The target is a stress-response A/B barrel domain-containing protein.

Target sequence: MESKLTSAGRKEPAAIIHIVRFKLKPGADPTKVQEAIAQLHKMGREIDSVRSYCVGQDVGGDYNMSASFSFDDMAGYAEYLHSPIHRKVDEIGLPLLDDMISFDITSDDDPEIADQISEMHRARYAGDEELVKLVGSLKSYTGSGFER

Starting binder: MSREERRERNERRGEFWLDILSDLAERRVSPEKAAKYRRVAEEAIEEAIELAPDRANEINIEIVAELMDALAADEDNLDELLERLRRKVRRRAR

Modelled complex:
Amino acid sequence: MESKLTSAGRKEPAAIIHIVRFKLKPGADPTKVQEAIAQLHKMGREIDSVRSYCVGQDVGGDYNMSASFSFDDMAGYAEYLHSPIHRKVDEIGLPLLDDMISFDITSDDDPEIADQISEMHRARYAGDEELVKLVGSLKSYTGSGFER
Amino acid sequence: MSREERRERNERRGEFWLDILSDLAERRVSPEKAAKYRRVAEEAIEEAIELAPDRANEINIEIVAELMDALAADEDNLDELLERLRRKVRRRAR
């Protein structure tokens, strides 16, 4: 605890935080839900560019679970997004959901950062018909890839 | 959120789906047929935004799902496909 304050006397802000909120289908299989949660944790623990993460109960809205992952820059975010672990989460998790929202918070003042994030997500979908079908099976979707 | 901001948001979200569907169609069919699929998608999405601005994003997901099925089936009668999508949009807009 005390060591977090010794180098600068204050905490450093994350450059990019990617946040996802999930609403489960009624009757979603609890075993598959638990497996998806384990993969979210694996994603946060094993993807080198993830600086910090949180996975847990969503509080304050009409969602069941949420997760956040932080990065130093766009290169780190891209590493996360293209990871095989992330793909596994999409394959297991998306069929369990009625609704998913993702959005980003960034302290990076590059005026192009929002367009860069949007293009990265769009390009990932454009190369991957199966991923588009998985996202298309949701009743509702809002994502970081939507243009500003 | 103002009505104008909502309209702009709906248009940006529609472009997201339109670009993705267009790219997928180009991989599966001739350039001429892919352009027709893009036109069908664009017209259906624009109608959803106009008739049901509060639900446009939900309706767009249904439009995309139906268009991906049509693309997989290599449907040729794209005028009939568009009319089928327009009926869906009008029902959802009620």
């Amino acid at each position: 605890m005390e060591s977090k304050l010794t180098s600068a006397g204050r905490k450093e802000p994350a450059a990019i935080i990617h946040i996802v909120r999930f609403k489960l289908k009624p009757g979603a299989d609890p075993t598959k839900v638990q497996e998806a949660i384990a993969q979210l944790h694996k994603m946060g623990r094993e993807i080198d560019s993830v600086r910090s993460y949180c996975v847990g109960q969503d509080v304050g809205g009409d969602y069941n679970m949420s997760a956040s992952f932080s990065f130093d820059d766009m290169a780190g975010y891209a590493e996360y997004l293209h990871s095989p672990i992330h793909r596994k989460v999409d394959e297991i998790g998306l069929p369990l959901l009625d609704d998913m929202i993702s959005f980003d918070i960034t302290s990076d003042d590059d005026p192009e950062i929002a367009d860069q994030i949007s293009e990265m997500h769009r390009a990932r979908y454009a190369g991957d018909e199966e991923l588009v079908k998985l996202v298309g099976s949701l009743k509702s979707y809002t994502g970081s890839g939507f243009e500003r | 959120m103002s009505r104008e901001e909502r309209r702009e948001r709906n248009e940006r979200r529609g472009e997201f789906w339109l670009d993705i569907l267009s790219d997928l169609a180009e991989r599966r069919v001739s350039p001429e047929k892919a352009a027709k699929y893009r036109r069908v998608a664009e017209e259906a999405i624009e109608e959803a935004i106009e008739l049901a601005p509060d639900r446009a994003n939900e309706i767009n997901i249904e439009i995309v799902a139906e268009l991906m099925d049509a693309l997989a089936a290599d449907e040729d009668n794209l005028d009939e496909l568009l009319e089928r999508l327009r009926r869906k949009v009008r029902r959802r807009a009620r």

All structures and binding effects described here are inferred by computation, not measured.

Under the binder edit E58Q, predicted binding is greatly improved. On helix 3, E58 only grazes target K139, whereas Q58 lies against target K139 and S140 and hydrogen-bonds to the backbone of V135, L138 and Y141. An amide can donate hydrogen bonds as well as accept them, which probably suits this backbone better than a carboxylate does. The mutant becomes the current lead.

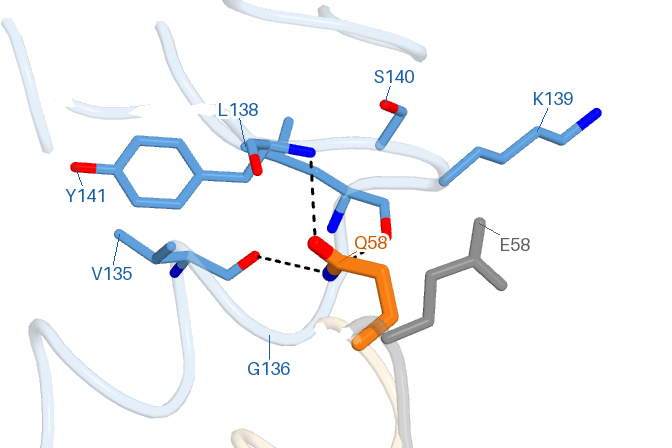
E58Q beside target V135, L138, K139, S140 and Y141, with the old binder laid onto the new pose, the old side chain gray, the new one orange and target residues blue. Each close-up shows one of several predicted models, with close polar atoms joined by dashes; the text counts only contacts that most of the models share.

The computed effect of adding L24H and A65I is better target engagement. On helix 1, L24 hardly reaches target A126, while H24 hydrogen-bonds to its backbone and rests against both A126 and E129. On helix 3, I65 turns the glancing contacts of alanine into packing against target V132 and K133. Either the polar bond or the added hydrophobic bulk could account for the gain, and both edits join the current lead.

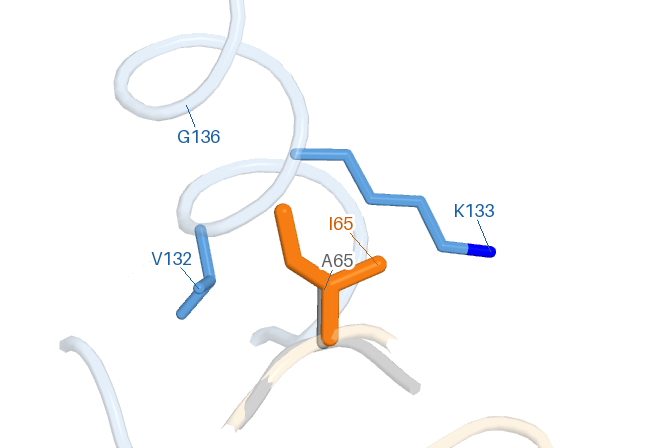
A65I beside target V132, K133 and G136.

Carrying I20Y and N57R, the binder is expected to attach far less firmly. In the current lead, I20 on helix 1 sits against target R122, Y125 and A126, while N57 on helix 3 hydrogen-bonds to the backbone of target Y141 and touches F146. The larger replacements may crowd these sites, but the mutant has no reliable pose from which to judge.

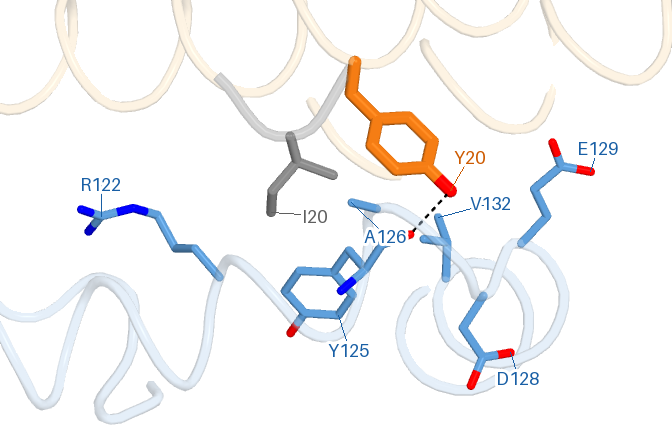
I20Y among target R122, Y125, A126 and V132.

The mutant with I20L and I61T is predicted to lose much of its affinity. L20 keeps the neighbors of I20, and T61 on helix 3 meets target G136 as I61 does. Elsewhere, binder F16 loses target H121, and binder W17 loses target Y125 and Y141. A different branching pattern at 20, or a smaller, more polar residue at 61, may unsettle this aromatic packing.

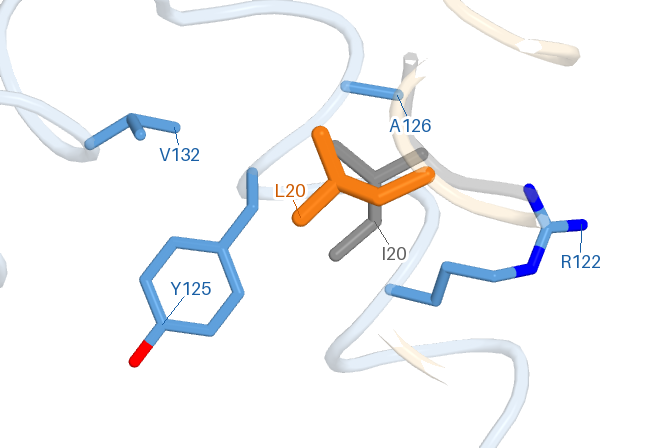
I20L among target R122, Y125, A126 and V132.

I61A, placed alone in the current lead, seems highly unfavorable to modelled binding. The mutant cannot be placed on the target with confidence. Because target G136 has no side chain, the binder plausibly has to supply the bulk at this spot, which isoleucine can do and alanine cannot.

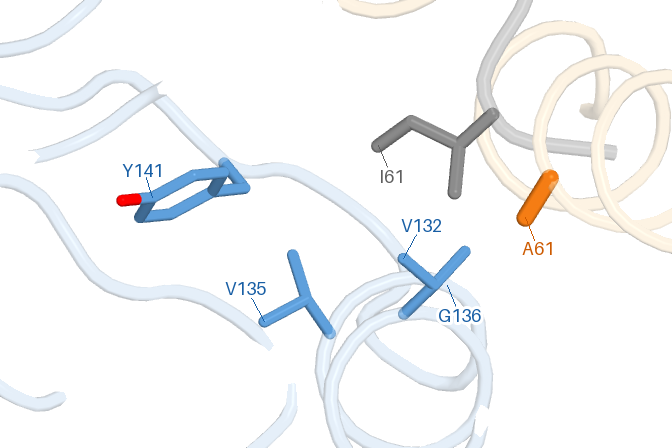
I61A facing target V132, V135, G136 and Y141.

With F16Y and Q58F, predicted binding is severely impaired. On helix 1, F16 contacts target H121, R122, Y125, G145 and F146, and Y16 lets go of H121 and Y125. F58 still touches target K139 but gives up S140 and the backbone hydrogen bonds to L138 and Y141. A phenyl ring cannot replace those bonds, so Q58F is the likelier cause, although the edits are not separated here.

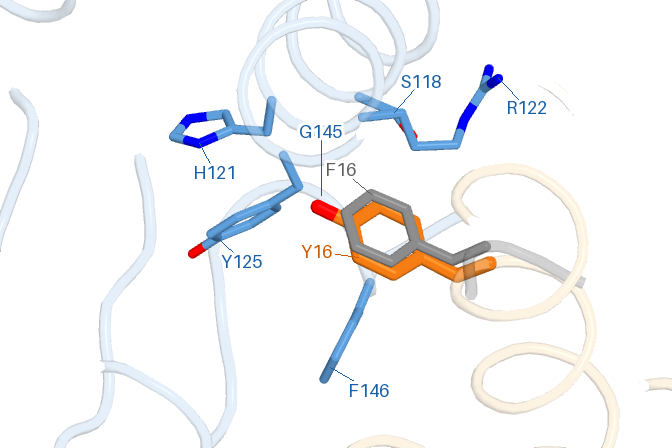
F16Y among target H121, R122, Y125, G145 and F146.

R13F leaves computed target engagement comparable to that of the current lead. R13 on helix 1 leans on target F146, and F13 keeps that contact while also reaching target T142. Meanwhile, binder I61 slips off target G136. Either a ring or the hydrocarbon stem of arginine appears adequate against F146. The current lead retains R13.

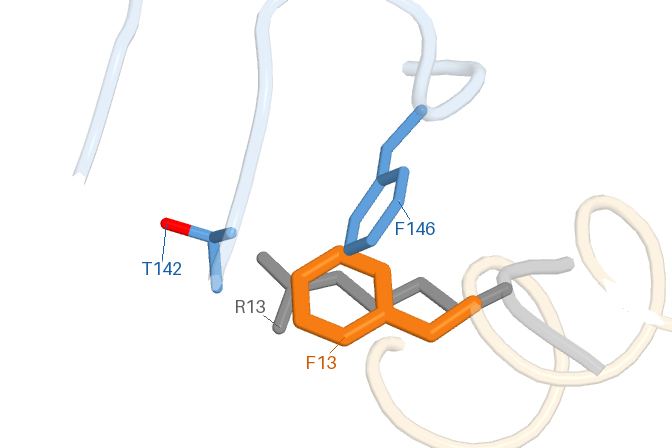
R13F beside target T142 and F146.

With R13V and I65L, the binder is expected to hold the target less firmly. Both positions keep their partners, target F146 for V13 and target V132 and K133 for L65. Their own contacts therefore do not explain the decline, though the loss of a nearby salt bridge between binder D69 and target K133 may contribute.

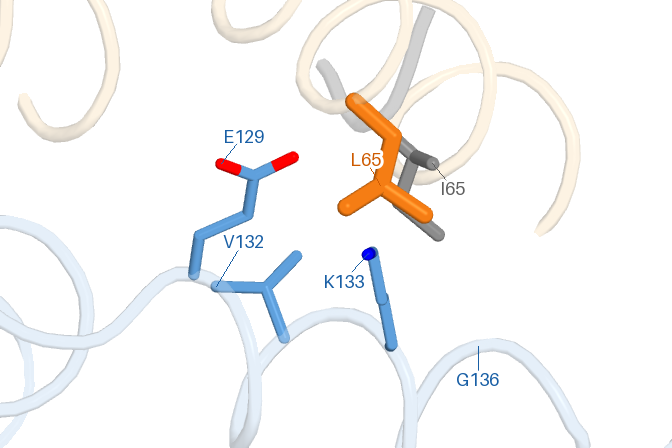
I65L beside target E129, V132, K133 and G136.

The mutant combining R13F and N57Y suffers a large loss of predicted affinity. No dependable pose emerges. Since R13F alone makes little difference, the evidence points to N57Y. Tyrosine is probably too large to reproduce the close approach of asparagine to the backbone of target Y141.

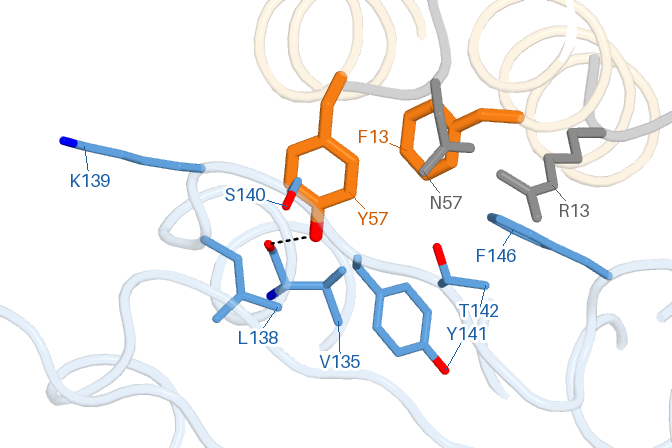
N57Y and R13F near target S140, Y141, T142 and F146.

F16M and I65E together appear strongly unfavorable to modelled binding. M16 keeps most of the phenylalanine contacts but misses target Y125. E65 stays against target K133, without a modelled salt bridge, and loses V132, a hydrophobic partner poorly suited to a carboxylate. Binder W17 and N57 also lose their packing against target Y141 and F146, respectively. Either edit could be responsible.

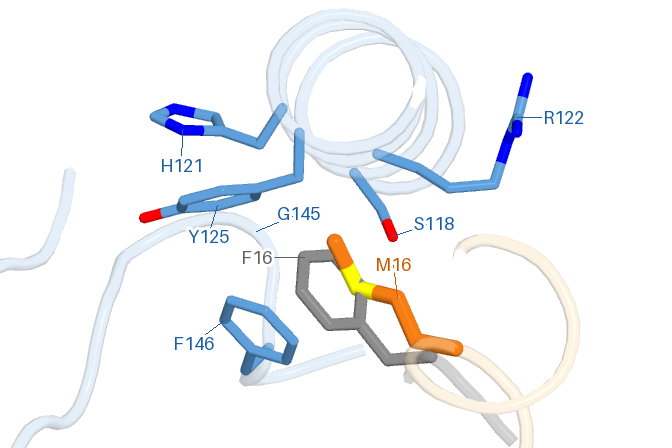
F16M among target H121, R122, Y125, G145 and F146.

Predicted binding under W17V and N57G is greatly weakened. The broad indole of W17 on helix 1 spans target Y125, Y141 and F146, and N57 bonds to the target backbone at Y141. Neither V17 nor G57 keeps a lasting contact, presumably because both are too short. Neighboring binder Q58 also loses its hold on target K139, S140 and Y141.

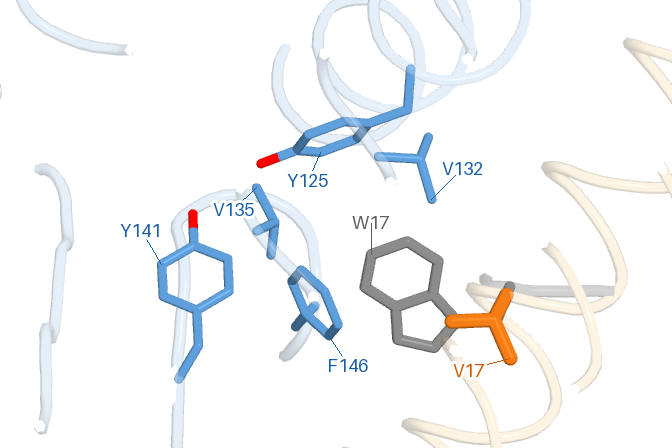
W17V facing target Y125, V132, V135, Y141 and F146.

The computed effect of R27Q with N57F is sharply reduced engagement. R27 on helix 1 rests on target A126, whereas Q27 finds no stable partner. F57 lies along target L138 through Y141 but lacks the hydrogen bond of asparagine, and binder W17 parts from target Y125 and Y141. The new packing apparently fails to make up for what is lost, although neither edit is isolated.

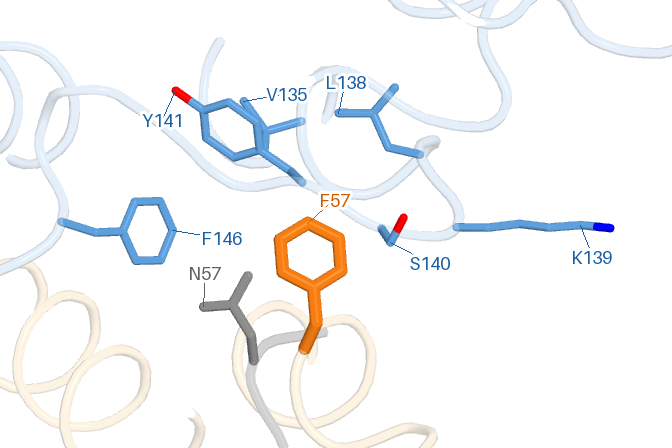
N57F beside target L138, K139, S140, Y141 and F146.

Bearing R12L and D69P, the binder is expected to attach less firmly. On helix 1, R12 lies against target R148, while L12 meets target E147 instead. On helix 3, P69 forfeits the salt bridge to target K133 and only brushes E129. Proline also lacks the backbone NH used in helical hydrogen bonding, so it may do double harm, but a contribution from R12L cannot be excluded.

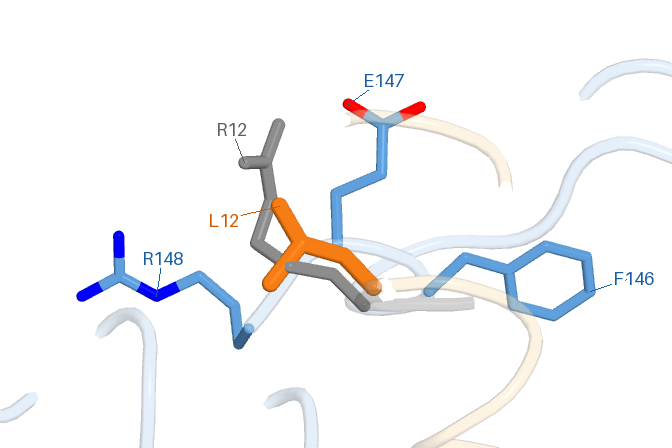
R12L beside target F146, E147 and R148.

The mutant with R12E and F16Y is predicted to gain affinity. E12 keeps the packing against target R148 and turns a pairing of like charges into a salt bridge. Y16 loses target H121 but retains R122, Y125, G145 and F146. The new charge pair plausibly explains the gain, though tyrosine may share in it. The improvement comes even as binder R28 loses its salt bridge to target E129 and binder D69 comes close to that same acidic residue. Both edits enter the current lead.

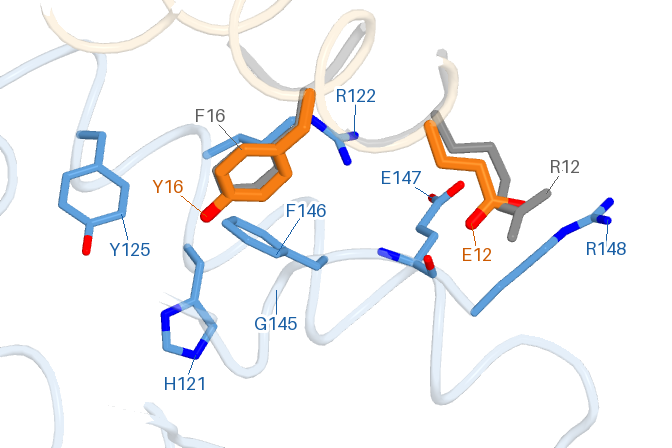
F16Y and R12E among target R122, Y125, G145, F146 and R148.

Placed in this new lead, W17H and Q58F seem very unfavorable to modelled binding. The pose is too uncertain for contacts to be read. Histidine offers less surface than tryptophan to target Y125, Y141 and F146, and phenylalanine cannot make the hydrogen bonds of Q58, so both edits may be costly. Neither is kept.

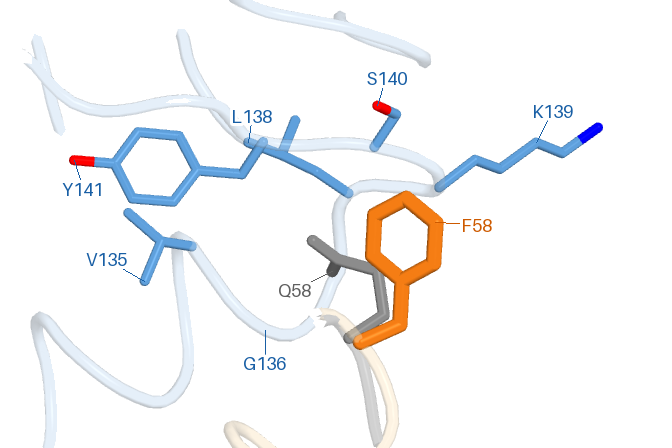
Q58F beside target L138, K139, S140 and Y141, with the mutant laid onto the pose of the current lead.

The best design of the series carries R12E, F16Y, L24H, E58Q and A65I. It is predicted to bind far better than the starting binder, and its interface is modelled with confidence.

Final binder: MSREERRERNEERGEYWLDILSDHAERRVSPEKAAKYRRVAEEAIEEAIELAPDRANQINIEIVIELMDALAADEDNLDELLERLRRKVRRRAR

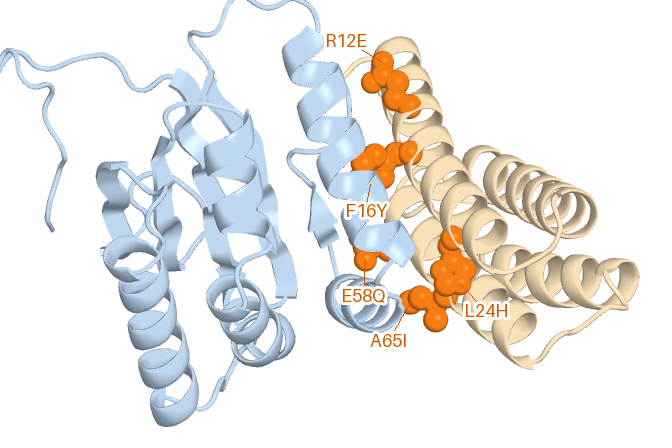
The whole final complex, with the target pale blue, the binder pale orange and the side chains that differ from the start as orange spheres.

Against this target, the predictions favor amides on binder helix 3, N57 and Q58, that hydrogen-bond to the target backbone at Y141 and, for Q58, L138. Farther along, they favor branched hydrophobic bulk, with I61 over target G136 and I65 against target V132 and K133, followed by D69 paired with that lysine. Single edits support Q58 and I61, while the other preferences rest on combined edits.

On binder helix 1, the favored arrangement sets an aromatic residue at 16 and tryptophan at 17 against target Y125 and F146, with binder I20 alongside. H24 supplies a hydrogen bond to the backbone of target A126, and E12 complements target R148. Binder position 13 accepts arginine or phenylalanine. The predictions argue against shrinking binder I61 or W17, placing glutamate at 58 or 65, or putting proline at 69. Most consistently, they disfavor replacing the amides at 57 and 58, even with large side chains that offer more surface for packing.